The starting design is a nanobody modelled against a YbaY family lipoprotein from Halomonas.

Target sequence: MSYPQAFVINAVKRSRLALVTLGLVALTGCAGAPQFTELDAQVEPPAGLEPSDDAELRVRLSDDSGTLAETQATPHDSGPWPVTLRFDRRTFESARSPQLSAELRQQGNLTHITPEPVIVPGPDAGPFSLPLAPRP

Starting nanobody: QVQLQESGGGLVQAGGSLRLSCAASGSISGIYSMGWYRQAPGKLRELVAAIYSDGSITYADSVKGRFTISRDNAKNTVYLQMNSLKAEDTAVYYCNALVVDDESSTAYWGQGTQVTVSS

Backbone model:
């Protein structure tokens, strides 16, 4: 009996941070229920950053072929910002050099990126630190 | 889309030298950095050297003084001169480019080139 819908709802434990997590659930019409796992990261913005009201933080797991999973959050303080990425752990079975990165979009513009994406050695690794730097 | 083509790997004796090349083609506007990573069997892929759009350079501690990264902007090509090679330098070397545009930042990788250092 497959559980087709597994969304991680990150309850923000601190009043300063609201996290909205959209988990990706693969629905299959045949074999194999997903086995979900979580990667925990802490996004570290530059000192003194005050996110705009419309700020969108995106954290992605990607490999040589593209995006494997992602989540979004709305940061409300100067960080650091905890983020949890939930996905099917079988994603790592075929991934080639999976890595995490973060991007901050403010007022419609990409303003900050992880300048050096962080290598993820396996589905149970972490927690990770994801620095943000101003985009060039 | 960015394509990265590595060349220059091979078998070399300890103490020897190799020069790796990586040419970038395709939608190459917005290249923020290019560089080299390596992965030995059973190890994580690790940064070896990177050169950034502002000209700054980073090396792993294990290669400082032996390896030199350089860039030819006219050819969108980076080079890794590897001198005084040691057995522990044996790995697959991957070219990497981080491309930043108004929508996102994206890492691109080459297919890798094998470097084998024999004693």
């Amino acid at each position: 009996m497959s559980y087709p819908q597994a969304f991680v709802i990150n309850a923000v434990k601190r009043s300063r941070l609201a996290l909205v997590t959209l988990g990706l659930v693969a629905l299959t019409g045949c074999a194999g229920a997903p086995q979900f796992t979580e990667l925990d990261a802490q996004v570290e913005p530059p000192a003194g950053l005050e996110p705009s009201d419309d700020a969108e933080l995106r954290v992605r797991l990607s490999d040589d072929s593209g995006t494997l999973a992602e989540t979004q959050a709305t940061p409300h303080d100067s960080g650091p910002w905890p983020v949890t990425l939930r996905f099917d752990r079988r994603t790592f079975e075929s991934a080639r050099s999976p890595q995490l990165s973060a991007e901050l979009r403010q007022q419609g513009n990409l303003t900050h990126i992880t300048p050096e994406p962080v290598i993820v050695p396996g589905p149970d690794a972490g927690p990770f630190s994801l620095p943000l730097a101003p985009r060039p | 889309q960015v394509q990265l083509q590595e060349s220059g790997g091979g078998l070399v004796q300890a103490g020897g030298s190799l020069r790796l090349s990586c040419a970038a083609s395709g939608s190459i506007s917005g290249i923020y950095s290019m560089g080299w990573y390596r992965q030995a069997p059973g190890k994580l892929r690790e940064l070896v050297a990177a050169i950034y759009s502002d000209g700054s350079i980073t090396y792993a501690d294990s290669v400082k003084g032996r390896f030199t990264i350089s860039r030819d902007n006219a050819k969108n090509t980076v080079y890794l001169q590897m001198n005084s090679l040691k057995a522990e330098d044996t790995a697959v070397y991957y070219c990497n480019a981080l491309v930043v545009d108004d929508e996102s930042s994206t890492a691109y990788w080459g297919q890798g080139t094998q470097v084998t250092v024999s004693s």

All structures and effects on binding here are computed, not measured. Numbering runs sequentially along each chain, without an antibody scheme.

The binder's CDR3 supplies most of the interface. Its Asp102 and Glu103 form salt bridges with target Arg135 and Arg105, respectively, while its Leu98 and Val100 join CDR1 Tyr32 over a nonpolar patch of target Ile113, Pro115 and Pro136. From the framework, Arg45 and Trp109 meet target Asp64, and Leu44 rests against target Pro121. Each variant edits the template, the best binder so far, and is compared with it.

What follows from Tyr32 to Phe, Ser105 to Val and Thr106 to Asp? Tyr32 lies against target Pro115 and Pro136, Ser105 hydrogen-bonds to target Arg60 and Glu103, and Thr106 has no steady partner.

Prediction: The variant is a poorer predicted binder and cannot be placed reliably. Losing the serine hydroxyl may matter, but no edit is isolated.

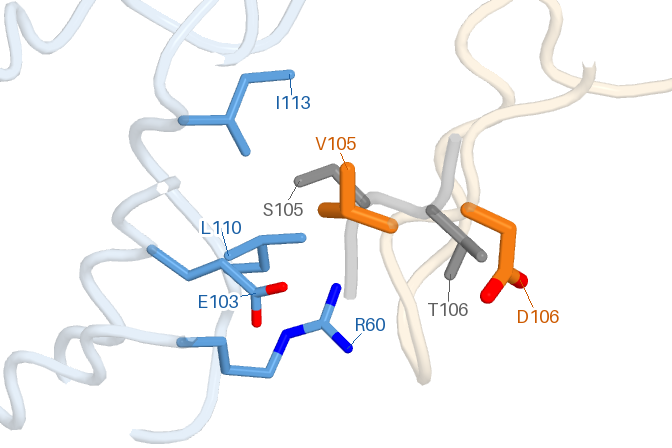
Ser105 to Val and Thr106 to Asp, with old side chains gray, new ones orange, and target Arg60, Glu103 and Ile113 blue. In every panel, a dashed line is a polar contact in that particular model; some don't hold up in repeat predictions, and the text doesn't count them.

How do Asp101 to Leu, Ser104 to Thr and Ser105 to Ala fare? Asp101's backbone bonds to target Arg135, Ser104 grazes target Leu110, and Ser105's hydroxyl bonds to target Glu103.

Prediction: They are predicted to diminish binding greatly, leaving the pose uncertain. Alanine, like valine, offers the target's carboxylate no side-chain hydrogen bond, which may contribute.

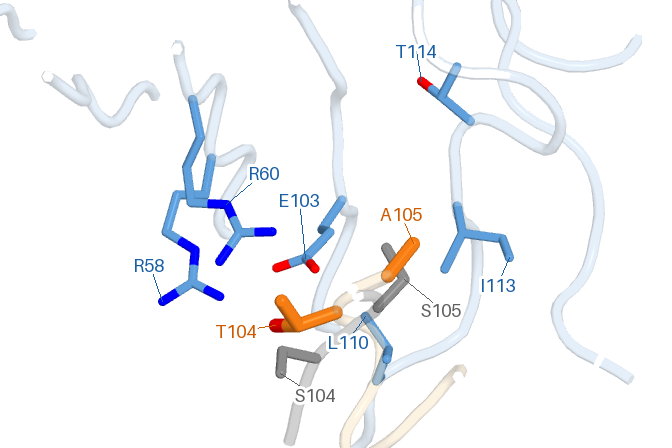
Ser105 to Ala and Ser104 to Thr, overlaid on the template's pose near target Arg60, Glu103 and Leu110.

What about Leu98 to Val, Glu103 to Pro and Ser104 to Lys? Leu98 touches target Pro115, binder Glu103 pairs with target Arg105, and Ser104 makes only glancing contact.

Prediction: A much weaker binder is expected, and no dependable pose emerges. Proline may constrain the loop, and lysine may be unwelcome among the target's arginines.

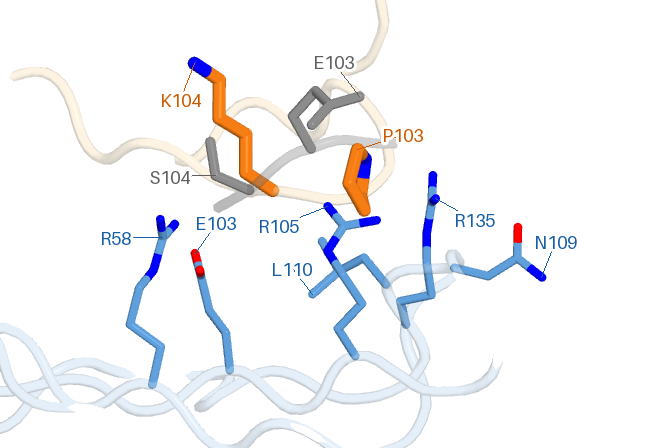
Glu103 to Pro and Ser104 to Lys, overlaid on the template's pose near target Arg58, Arg105 and Leu110.

How does the design respond to Tyr32 to Arg, Leu98 to Thr and Glu103 to Asp? The first two positions contact target Pro115, and the third bridges to target Arg105.

Prediction: This is a far poorer predicted binder, with no trustworthy placement. Removing the aromatic ring from the target's prolines is one plausible cost.

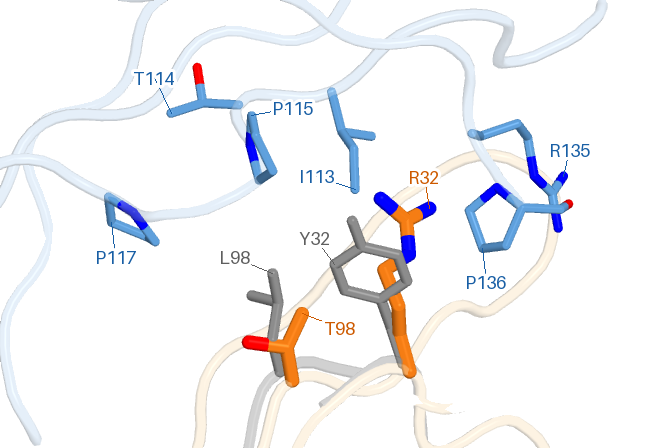
Tyr32 to Arg and Leu98 to Thr, overlaid on the template's pose near target Ile113, Pro115 and Pro136.

What comes of Thr58 to Arg and Glu103 to Gln? Thr58, in CDR2, has no lasting contact, while binder Glu103 holds target Arg105 through both charge and backbone.

Prediction: The pair is predicted to boost binding, and the variant becomes the template. Binder Arg58 forms a salt bridge with target Glu116, and Gln103 hydrogen-bonds to target Arg105. The backbone of binder Asp102 switches from target Arg105 to Leu110. The new charge pair is a likely contributor, though the edits are not separated.

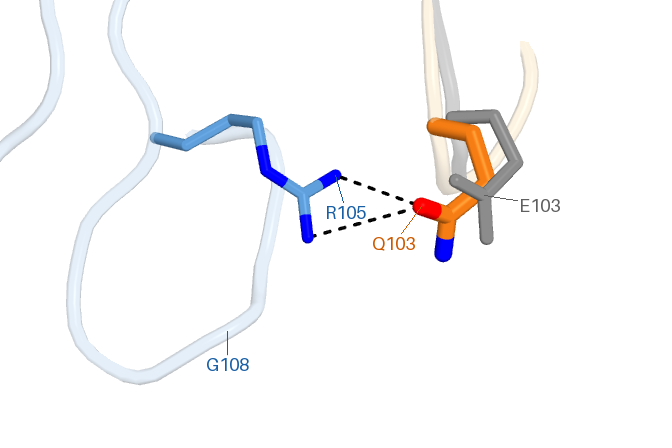
Glu103 to Gln beside target Arg105 and Gly108.

What is the effect of Leu98 to Lys and Asp101 to Thr? Leu98 sits against target Pro115, and Asp101's backbone bonds to target Arg135.

Prediction: The variant is expected to be a much weaker binder. Its pose is unresolved, so contacts offer no explanation.

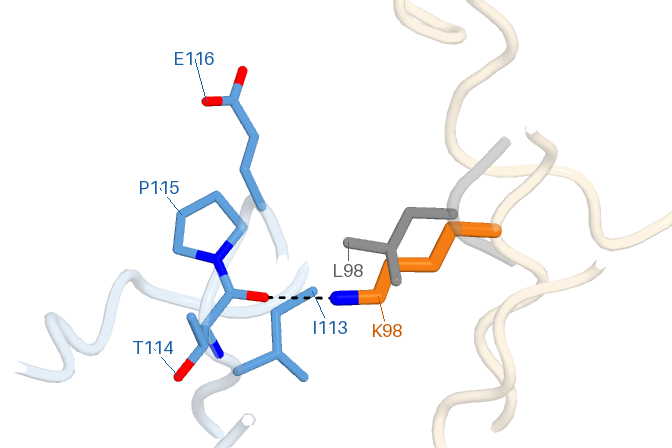
Leu98 to Lys near target Ile113, Pro115 and Glu116.

How do Leu98 to Lys, Ser104 to Gly and Ala107 to Gln fare? Leu98 contacts target Pro115, Ser104 skims target Arg60, Glu103 and Leu110, and Ala107 just reaches target Gln99.

Prediction: A far better predicted binder results, and all three edits enter the template. Lys98 lies along target Glu116 and Pro117, while Gln107 hydrogen-bonds to target Gln99 and leans on Pro117. Gly104 makes little contact. Binder Tyr32 gains a bond to target Pro115's backbone and binder Asp102 returns to target Arg105, although binder Arg45 and Asp101 lose hydrogen bonds.

Glutamine's longer reach and amide probably help. Lys98 also appears in the previous variant, so its value cannot be judged apart from the accompanying edits.

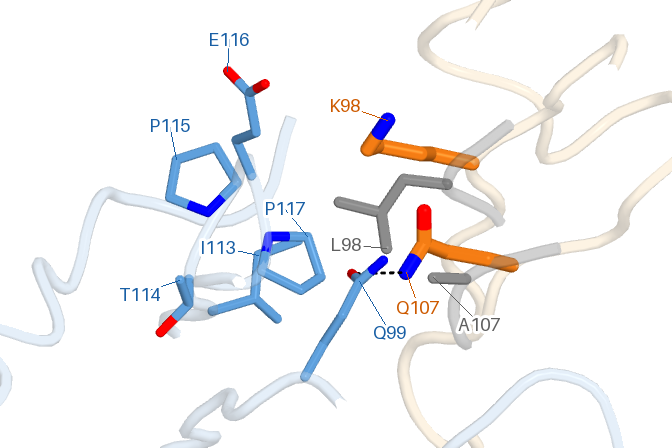
Leu98 to Lys and Ala107 to Gln near target Gln99, Glu116 and Pro117.

What happens with Tyr32 to Met and Gln107 to Asn? Tyr32 covers the nonpolar patch and bonds to target Pro115, while Gln107 engages target Gln99 and Pro117.

Prediction: These edits are predicted to diminish binding sharply. Met32 keeps target Ile113 and Pro136 but loses Pro115, and Asn107 loses target Gln99. Methionine lacks the hydroxyl, and asparagine, a methylene shorter, probably cannot reach.

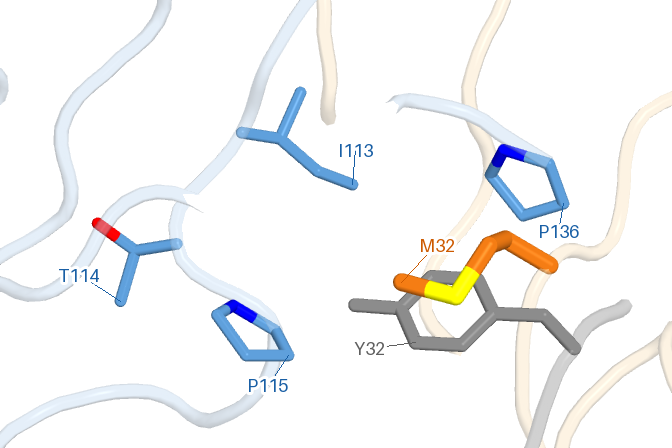
Tyr32 to Met among target Ile113, Pro115 and Pro136.

What do Arg58 to Met, Val100 to Phe and Gly104 to Glu do? Binder Arg58 pairs with target Glu116, Val100 sits against target Ile113 and Arg135, and Gly104 brushes target Glu103, Arg105 and Leu110.

Prediction: They give a much poorer predicted binder, and the pose shifts. Met58 touches target Glu116 without a salt bridge, Phe100 trades target Ile113 for Leu110, and Glu104 only grazes target Arg105. Binder Tyr32 loses target Pro115. The missing charge pair and added bulk could both contribute.

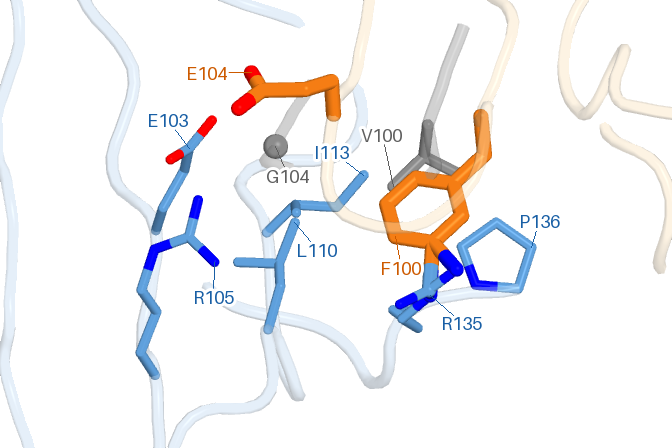
Val100 to Phe and Gly104 to Glu near target Arg105, Leu110, Ile113 and Arg135.

What about Tyr52 to Phe and Asp101 to Thr? Tyr52, in CDR2, scarcely meets target Glu116, and Asp101 now only skims target Leu110 and Arg135.

Prediction: The variant is expected to be a stronger binder and takes over as template. Phe52 settles against target Glu116, while Thr101 remains peripheral. Dropping the hydroxyl may let the ring fit more closely, though the edit at 101 could also matter.

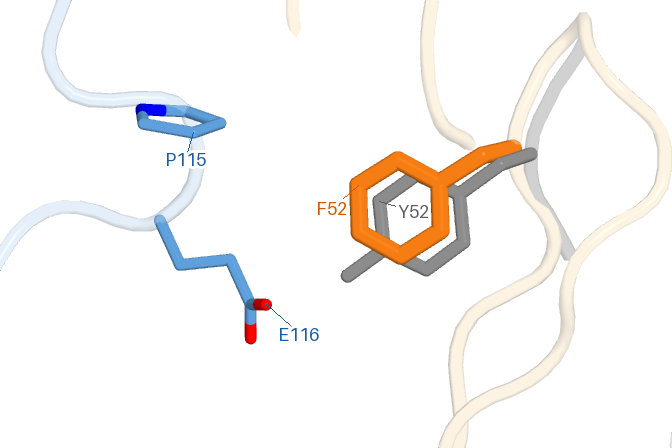
Tyr52 to Phe beside target Pro115 and Glu116.

What follows from Thr101 to Ile and Ser105 to Gly? Thr101 makes only light contact, whereas Ser105 bonds to target Glu103 and touches target Ile113.

Prediction: The edits are predicted to diminish binding greatly, and no reliable pose is found. Every replacement tried for Ser105 removes its hydroxyl, suggesting a shared cause, although other edits always accompany it.

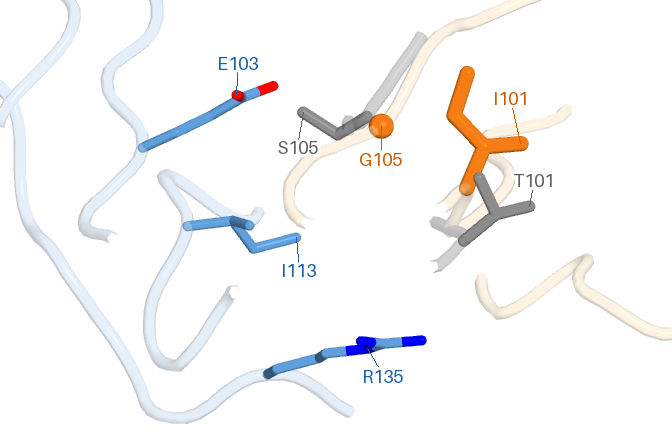
Ser105 to Gly and Thr101 to Ile, overlaid on the template's pose near target Glu103, Ile113 and Arg135.

How does the template respond to Asp102 to Gly and Gly104 to Val? Asp102 bridges to target Arg135 and bonds through its backbone to target Arg105, which Gly104 lightly touches.

Prediction: A far weaker binder is expected, in a different pose. Gly102 has no steady partner, and Val104 meets target Gln72, outside the original site. Losing the salt bridge may release the loop.

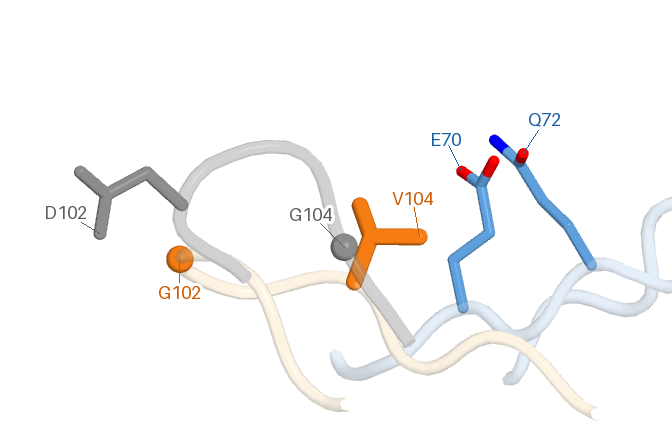
Gly104 to Val and Asp102 to Gly near target Glu70 and Gln72, with the template overlaid on the variant's pose.

What comes of Tyr32 to Phe, Phe52 to Tyr and Gln107 to Leu? Tyr32 and Gln107 hydrogen-bond to target Pro115 and Gln99, respectively, and Phe52 rests against target Glu116.

Prediction: This is a much poorer predicted binder, whose placement is uncertain. Neither Phe32 nor Leu107 can make its predecessor's side-chain hydrogen bond, a plausible reason.

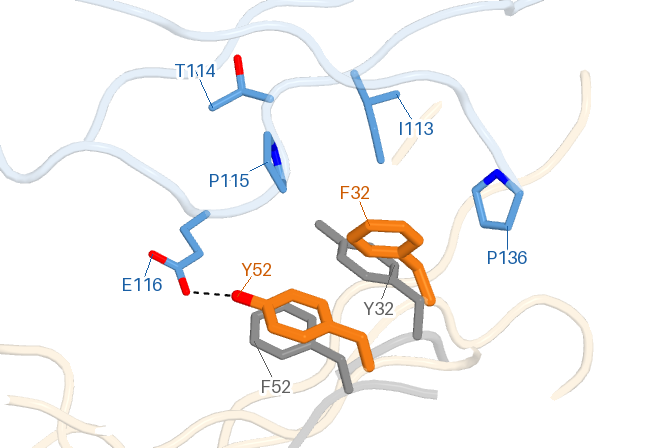
Tyr32 to Phe and Phe52 to Tyr near target Pro115, Glu116 and Pro136.

How do Phe52 to Tyr, Gln103 to Glu and Gln107 to Asn fare? Phe52 contacts target Glu116, Gln103's backbone bonds to target Arg105, and Gln107 bonds to target Gln99.

Prediction: Together they are predicted to diminish binding steeply. Tyr52 gains a hydrogen bond to target Glu116, but binder Glu103 hardly reaches target Arg105, and Asn107 keeps target Pro117 without Gln99. Binder Tyr32 also loses its hydrogen bond. These losses apparently outweigh the gains, and asparagine again seems too short.

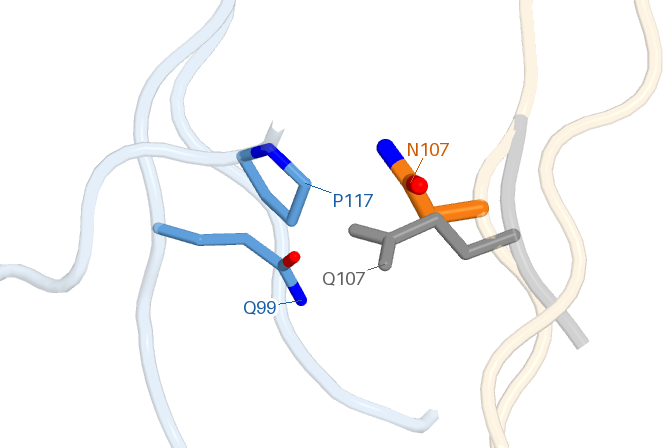
Gln107 to Asn beside target Gln99 and Pro117.

What is the effect of Thr101 to Tyr and Gln107 to Tyr? Thr101 brushes target Leu110 and Arg135, while Gln107 engages target Gln99 and Pro117.

Prediction: The variant is expected to be a far weaker binder, with no settled pose. A rigid ring may not fit where glutamine does, but there are no contacts to confirm this.

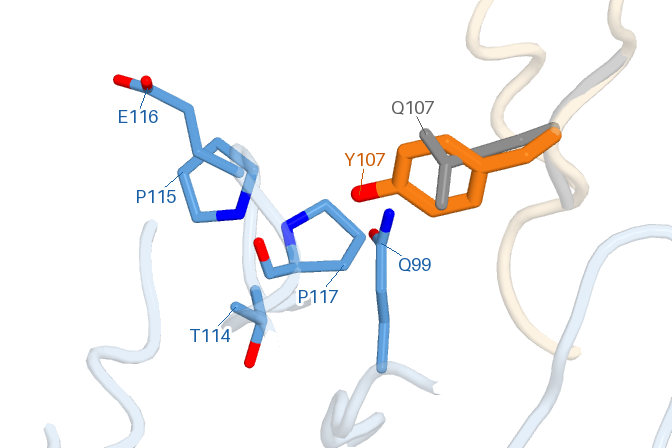
Gln107 to Tyr, overlaid on the template's pose near target Gln99 and Pro117.

The best design, a far better predicted binder than the start, carries Tyr52 to Phe, Thr58 to Arg, Leu98 to Lys, Asp101 to Thr, Glu103 to Gln, Ser104 to Gly and Ala107 to Gln. Its interface is modelled with confidence.

Final nanobody: QVQLQESGGGLVQAGGSLRLSCAASGSISGIYSMGWYRQAPGKLRELVAAIFSDGSIRYADSVKGRFTISRDNAKNTVYLQMNSLKAEDTAVYYCNAKVVTDQGSTQYWGQGTQVTVSS

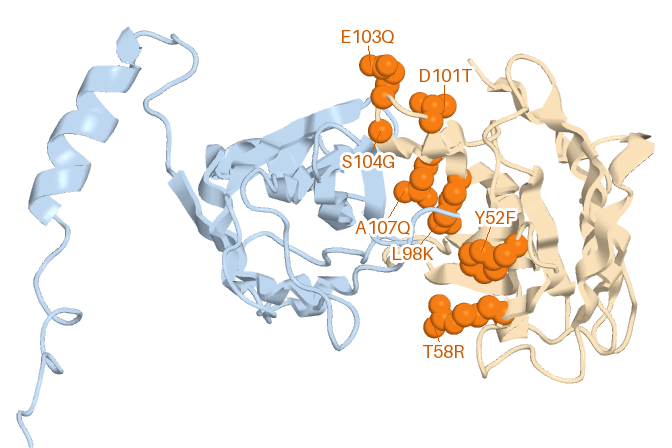
The whole final complex, with the target pale blue, the binder pale orange and side chains that differ from the start as orange spheres.

For this target, the predictions favor a binder that surrounds the target loop from Pro115 to Pro117. That means tyrosine at binder position 32 for its ring and hydroxyl, phenylalanine at 52 and a positive arginine at 58 against target Glu116, lysine's long chain at 98 along target Pro117, and glutamine at 107 to reach target Gln99.

Elsewhere in CDR3, they favor a compact nonpolar Val100 on target Ile113, an acidic Asp102 for target Arg135, a neutral Gln103 beside target Arg105, a small residue at 104, and Ser105's hydroxyl for target Glu103. Framework Leu44, Arg45 and Trp109 also carry contacts but are never varied.

The predictions disfavor removing the hydroxyl at binder 32 or 105, removing the charge at 58 or 102, shortening or replacing the amide at 107, and adding bulk at 100 or 104. Each preference is an inference from edits made in combination.